Q: What surface does this antibody Fv cover on its target, a DUF4440 domain-containing protein from Acidobacteriota?
Target sequence: MATTPSYDNGREEIRLLVKKINDAWLDCPPQKIAAILGQYFDDEIVMKGAAFKNMGRGKSMCIKSYQDFVQQADIRECTISEPDIDIFDDTATATYSWDMVYTMNRKTYHEGGYDLFVFARKQGRWLAVWRAVLPGSRLEQLKAVPHY
Starting Fv: VH: DVQLQESGPSLVKPSQTLSLTCSVTGDTKRIVQLSWIRKFPGNRLEYMGYVFKNGRIKYNPSLKSRISITRDTSKNQYYLDLNSVTTEDTATYYCANGLLSYWGQGTLVTVSA VL: DIVLTQSPATLSVTPGNSVSLSCRASQSVGNSLHWYQQKSHESPRLLIKAASTLQSGIPSRFSGSGSGTDFTLSINSVETEDFGMYFCQQDVTGIGTFGGGTKLEIK

Folding the sequences together gives this model.
Amino acid sequence: MATTPSYDNGREEIRLLVKKINDAWLDCPPQKIAAILGQYFDDEIVMKGAAFKNMGRGKSMCIKSYQDFVQQADIRECTISEPDIDIFDDTATATYSWDMVYTMNRKTYHEGGYDLFVFARKQGRWLAVWRAVLPGSRLEQLKAVPHY
Amino acid sequence: DVQLQESGPSLVKPSQTLSLTCSVTGDTKRIVQLSWIRKFPGNRLEYMGYVFKNGRIKYNPSLKSRISITRDTSKNQYYLDLNSVTTEDTATYYCANGLLSYWGQGTLVTVSA
Amino acid sequence: DIVLTQSPATLSVTPGNSVSLSCRASQSVGNSLHWYQQKSHESPRLLIKAASTLQSGIPSRFSGSGSGTDFTLSINSVETEDFGMYFCQQDVTGIGTFGGGTKLEIK
């Protein structure tokens, strides 16, 4: 089935949102991150970590996690893939991978993983309502995937 | 992929300011930290300083009174100024990313009367 | 300042043999020690990051080991393209420092 112009425009909006979110913590001074991300995060955004463990709820806490990281880490390299985006009426998902080398607390880390965002359209605007930061398990990457 | 290239004068007189530009082209989003390194005659390397894309800067303490690193993110350009140079500042100057995995080709700057 | 002392200053080797290069730090740098190769008229090339992680595109004959203050770069079965200068570099906090280098040359 061919997509509609509205569906394609929605995907482009989400792509740009993901870019703006990642540009905020990578490109902007830490003290400006809250103002920028506050435009894109729902007040009650839900945050999940490894194995989908609940990491908390709320815009302020989500923003603080970005601010704390960039203030504590020297990010030496960071690669973020193009997002894979699906639109379901007023709900959208975006998934992408990241790979990062950073030095923090006198140790150098080389980590990869995935972000999953869920966006909801509210009053004509897309807002992030749900986020998971999922590590790329090194042991699970070595295991064969079951058939199917 | 990503390319880094230094440009600027190859000859600078003592007491002047050495000014270099690092231009970043290609996949510019891969550069989150831009570093300046120099190599003296005799193969000694010195890390001069760096700037993060978010504006945070750090300088080698031995250069702190003379060095300035700035950037223009809209042009993907980074700048090195080194004030009050002497002949001991003669070196090949490189820009590199934060991991030092992408390097420019280097530019030899000679400080001579 | 954290001083990195590389030894030996020069290492002569016949291609096909294996070598080890040493880097010692004046104080602990954890795993934040990196290895570079520089051939004549070229820019440095990252080989090993974070003490032991092989950089993408670097042949597997290169390996790194160590933590804290004592680090080793190993080259199994040296090839003719491997000759040149080798530097270690630490960036555990703030501005990093480089070792004085080891020249690997044909015996």

A: It lies across neighboring strands and the edge of a helix. The heavy chain (HC) meets mainly the target's D74 to E77 stretch and helical D27, while the light chain (LC) meets R76 and the region from R106 to H110. Numbering is sequential along each chain, and residues without HC or LC belong to the target. All structures and binding outcomes here are predictions, untested by experiment.

Q: What does HC V32F + LC N31Q do to the starting design?

A: Predicted binding is much weaker. The bulky phenylalanine reaches L26 and C78 but leaves I75, and the longer glutamine gives up the hydrogen bond to the T108 backbone. CDR-H3 also loses hydrogen bonds to R76 and E77. Either mutation could be responsible.

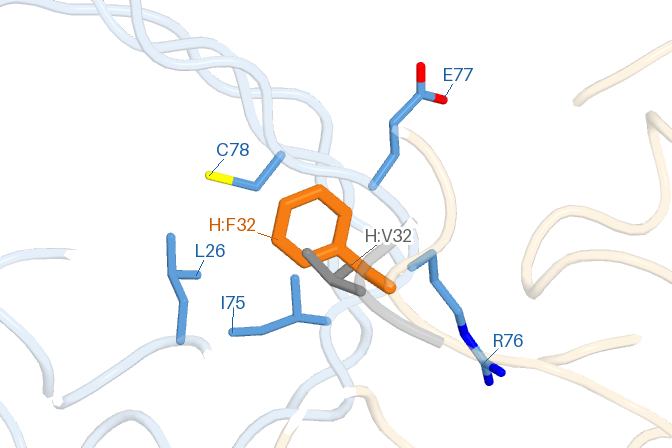
HC V32F near L26, I75, E77 and C78, with the old side chain gray, the new one orange and target residues blue. In every panel, a dashed line is a polar contact in that particular model; the text counts only contacts that most of the models share.

Q: And LC G30D, in CDR-L1?

A: It is predicted to be neutral, so the start remains the running best. Glycine only grazes R106, whereas aspartate rests against K107 without forming a salt bridge. Framework residue LC K49 loses contact with H110.

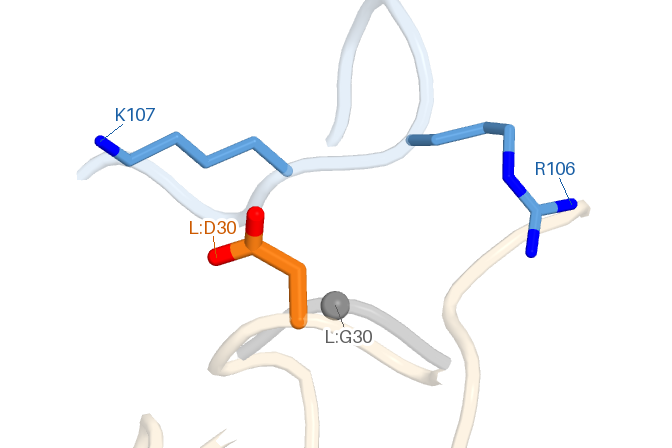
LC G30D beside R106 and K107.

Q: How does LC D91E fare in CDR-L3?

A: Predicted affinity decreases. Glutamate keeps the salt bridge with R76, but the hydrogen bond from this residue's backbone disappears. The shorter aspartate probably holds the arginine at a better distance.

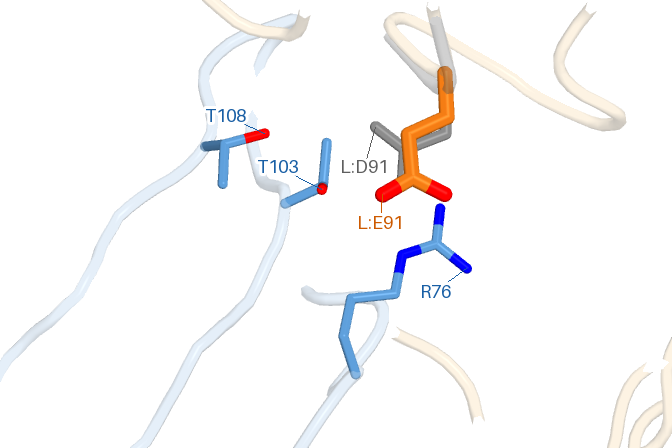
LC D91E with R76, T103 and T108.

Q: What about HC F52H + LC G30S?

A: This mutant is superior by the score and becomes the running best. In CDR-H2, histidine replaces phenylalanine's contact with D74 by a hydrogen bond to the I75 backbone. Serine bonds to the R106 backbone, which glycine hardly reached. Both give exposed backbone a polar partner, though their contributions cannot be separated here.

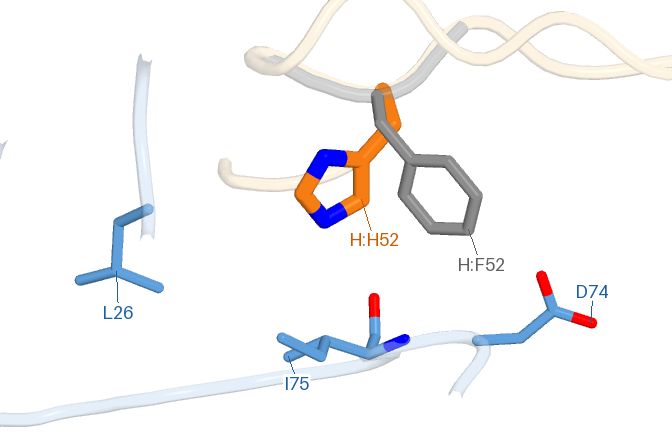
HC F52H near L26, D74 and I75.

Q: What happens with LC S32A + LC D91L?

A: Predicted affinity is lower than for the running best. Alanine lacks the hydroxyl that bonds to T108, and leucine touches R76 but cannot pair with its charge. LC S30 also loses its bond to R106. The missing polar interactions plausibly explain the decline.

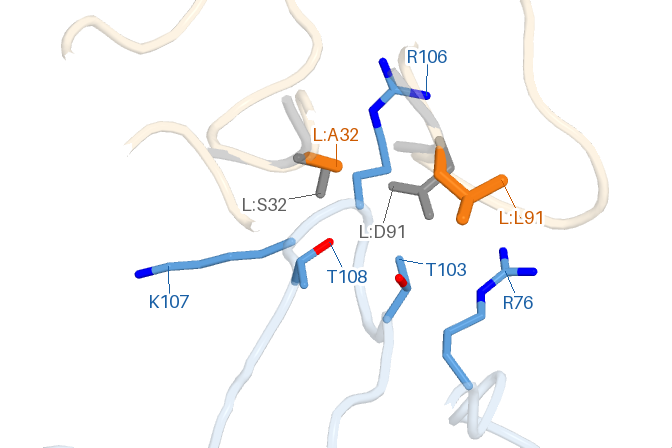
LC D91L and LC S32A with R76, R106 and T108.

Q: And HC K53R + LC S30D?

A: Predicted binding is stronger, and both mutations carry forward. Lysine paired only with D27; arginine's broad charged group bridges D23 and D27 while the side chain also lies against L26. Aspartate trades serine's backbone bond for contact with K107. Since that aspartate was neutral earlier, arginine is the likelier contributor, but it is not tested alone.

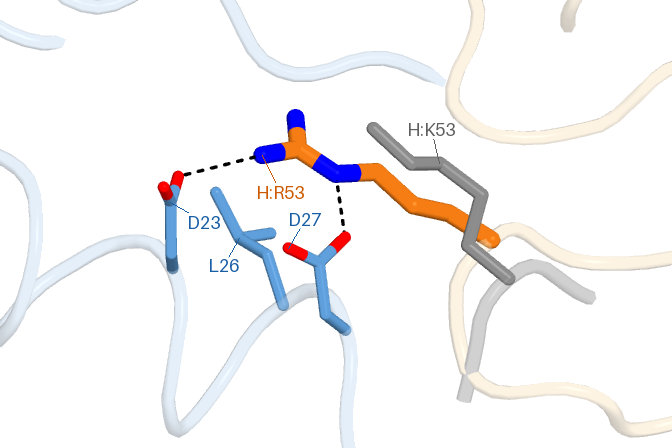
HC K53R beside D23, L26 and D27.

Q: How does HC R56K + LC S32V compare?

A: It is far inferior to the running best by the score. Lysine preserves the salt bridge to D74. Valine, however, cannot make serine's hydrogen bonds to T108 and instead touches K107, which LC D30 leaves. HC L99 also loses its backbone bond to E77. The contacts cast more suspicion on valine without clearing lysine.

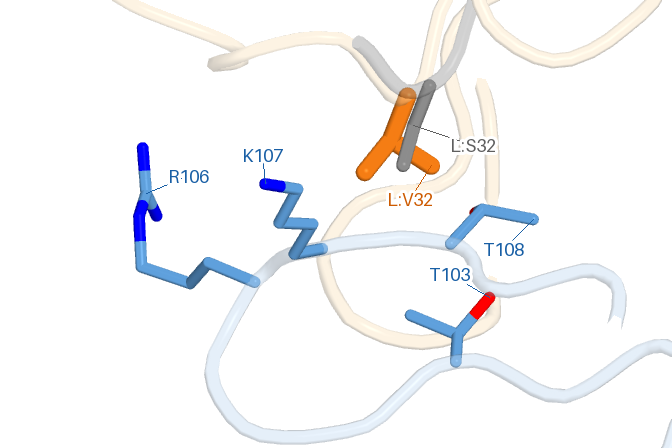
LC S32V near R106, K107 and T108.

Q: What does LC V92W do?

A: Predicted affinity drops sharply. Valine sits against R106, while tryptophan contacts K107 instead. Across the interface, HC V32 and HC L99 stop packing against R76. The large ring may force the Fv to sit differently.

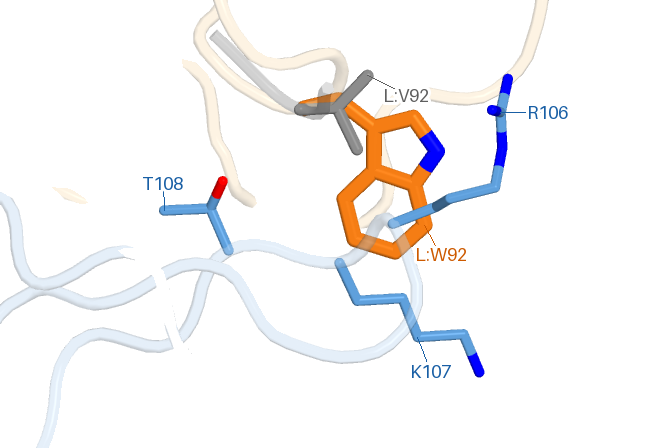
LC V92W near R106, K107 and T108, with the old binder overlaid on the new pose.

Q: What if HC H52F restores the original residue?

A: Predicted affinity is essentially unchanged, and histidine stays. Phenylalanine loses the hydrogen bond to I75 but still lies against it, while HC R56 gains a bond to the A73 backbone. Histidine's bond therefore seems dispensable in this background.

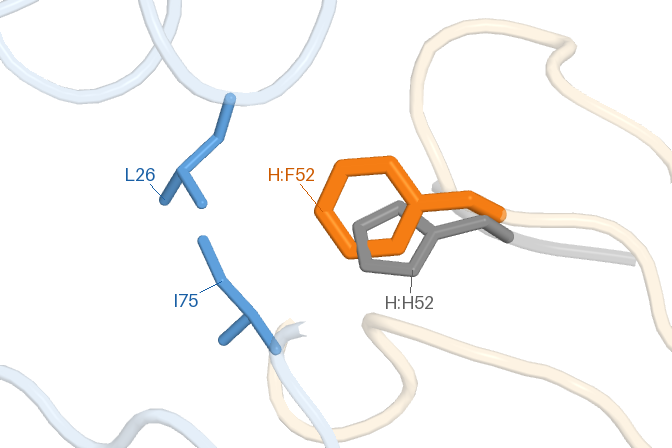
HC H52F beside L26 and I75.

Q: And HC G98R + HC L99P, in CDR-H3?

A: The pair is predicted to be deleterious. Where glycine made little contact, arginine gains a salt bridge with D74 but brings positive charge close to R76. Proline retains contact with R76 and loses both V101 and the backbone bond to E77. Repulsion and the altered backbone may both contribute.

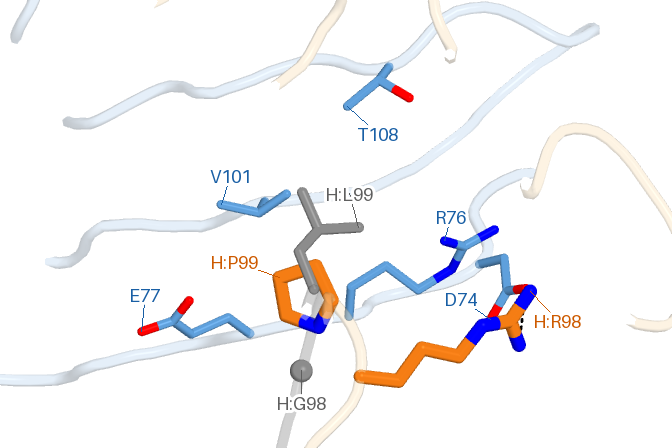
HC G98R and HC L99P with D74, R76, E77 and V101.

Q: How about LC V29W + LC H34S?

A: Predicted binding weakens greatly. Tryptophan presses against R106, which valine only brushed, but the small serine loses histidine's contact with T108. HC L99 and HC S101 both lose hydrogen bonds to E77, suggesting a disturbance that spreads beyond CDR-L1.

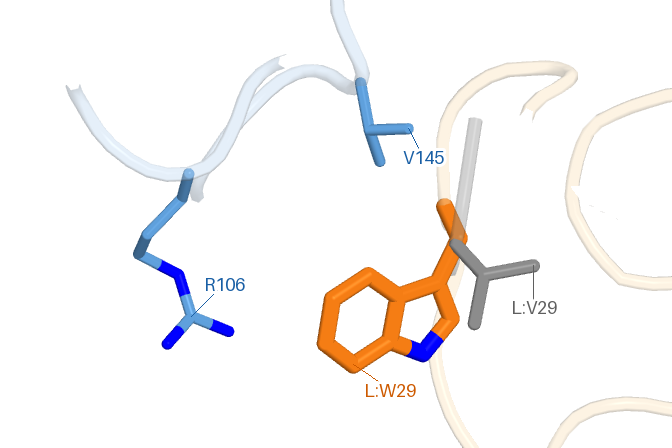
LC V29W near R106 and V145, with the old binder overlaid on the new pose.

Q: What comes of HC R53K + LC S32A?

A: Predicted affinity is much lower. Lysine keeps D27 but loses D23 and L26, and alanine forfeits the hydrogen bonds to T108. Every mutant replacing LC S32 has fared worse, although each carries another mutation too.

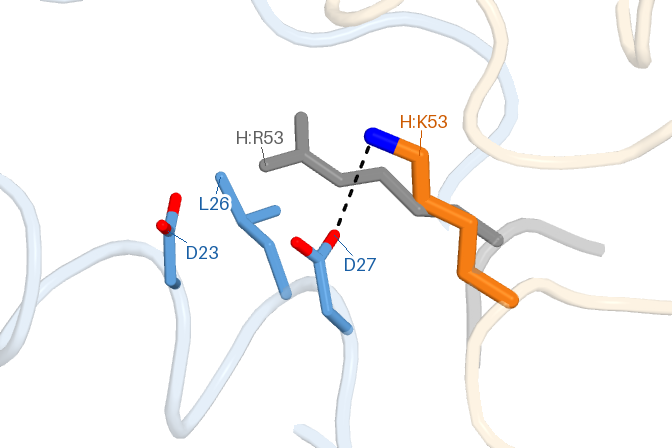
HC R53K with D23, L26 and D27.

Q: What about HC N97Y?

A: It is predicted to be beneficial, giving a new running best. Asparagine was scarcely touching E77, and tyrosine has no stable target contact, so local contacts do not explain the gain. Elsewhere, LC D30 forms a salt bridge with R106, and LC S32 switches its backbone partner from T108 to R106. Tyrosine may act indirectly, by adjusting how the chains sit.

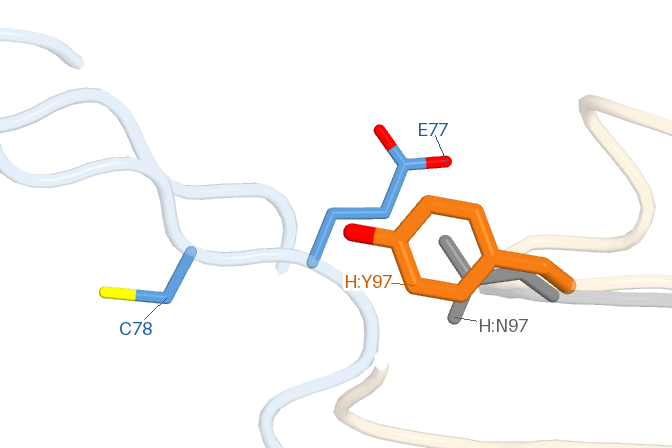
HC N97Y near E77 and C78.

Q: And HC L99P by itself?

A: Predicted affinity falls steeply. Proline touches R76 and V101 just as leucine does, but the backbone hydrogen bond to E77 is gone. Proline has no amide hydrogen to donate and restricts the loop's shape, which probably matters in both mutants containing it.

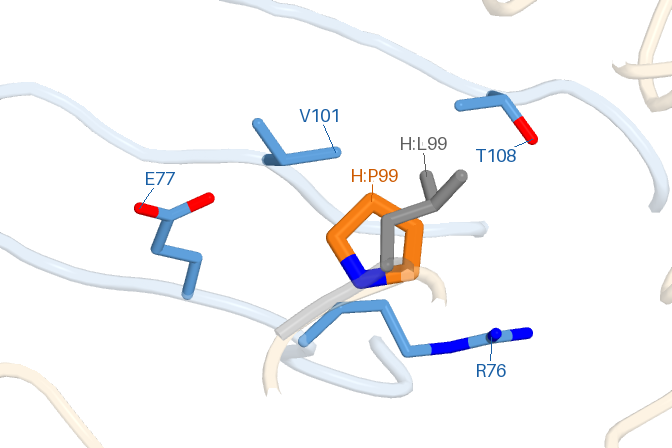
HC L99P with R76, E77 and V101.

Q: How does HC R53M + LC V92H turn out?

A: By the score, it is greatly inferior. Methionine keeps contact with L26 and D27 but, being uncharged, loses the salt bridges to D23 and D27. Histidine still touches R106, as valine did, yet LC S28 and LC D30 lose their hold on it. Either loss could account for the result.

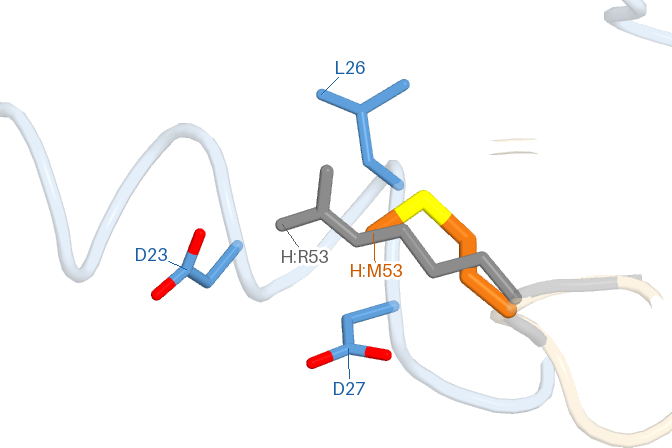
HC R53M beside D23, L26 and D27.

Q: Which design is best overall?

A: The one carrying HC F52H + HC K53R + HC N97Y + LC G30D. Its interface is modelled with confidence, and its predicted binding is far stronger than the start's.
Final Fv: VH: DVQLQESGPSLVKPSQTLSLTCSVTGDTKRIVQLSWIRKFPGNRLEYMGYVHRNGRIKYNPSLKSRISITRDTSKNQYYLDLNSVTTEDTATYYCAYGLLSYWGQGTLVTVSA VL: DIVLTQSPATLSVTPGNSVSLSCRASQSVDNSLHWYQQKSHESPRLLIKAASTLQSGIPSRFSGSGSGTDFTLSINSVETEDFGMYFCQQDVTGIGTFGGGTKLEIK

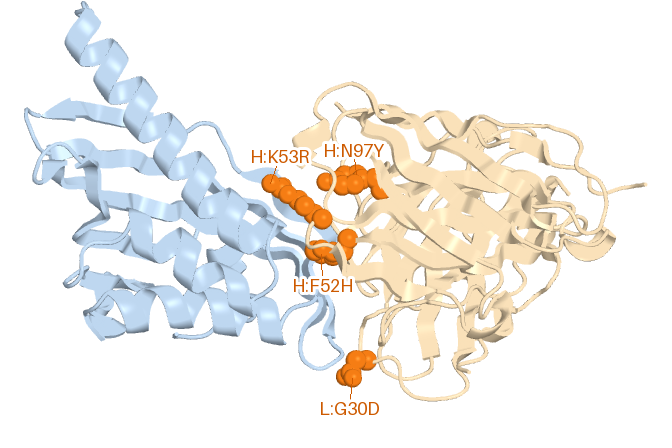
The final complex, with the target pale blue, the binder pale orange and side chains differing from the start as orange spheres.

Q: What does this target want from a binder?

A: The predictions favor matched charges around a hydrogen-bonded strand contact. That means arginine at HC 53 for D23 and D27, a positive side chain at HC 56 for D74, and the short aspartate at LC 91 for R76. At the center, they favor leucine at HC 99, with its backbone free to bond to E77, supported by HC S101 and the compact HC V32.

Around R106 and T108, they favor a small hydroxyl at LC 32, asparagine at LC 31 and valine at LC 92, with aspartate at LC 30 able to pair with R106. Some of these preferences rest only on paired mutations. HC 52 accepts histidine or phenylalanine, and tyrosine at HC 97 appears to help indirectly.

The clearest things to avoid are proline at HC 99, tryptophan at LC 92 and a longer acid at LC 91. With less certainty, the predictions also disfavor positive charge beside R76, large rings at HC 32 or LC 29, and nonpolar replacements for the residues that pair with the target's charges or bond to T108.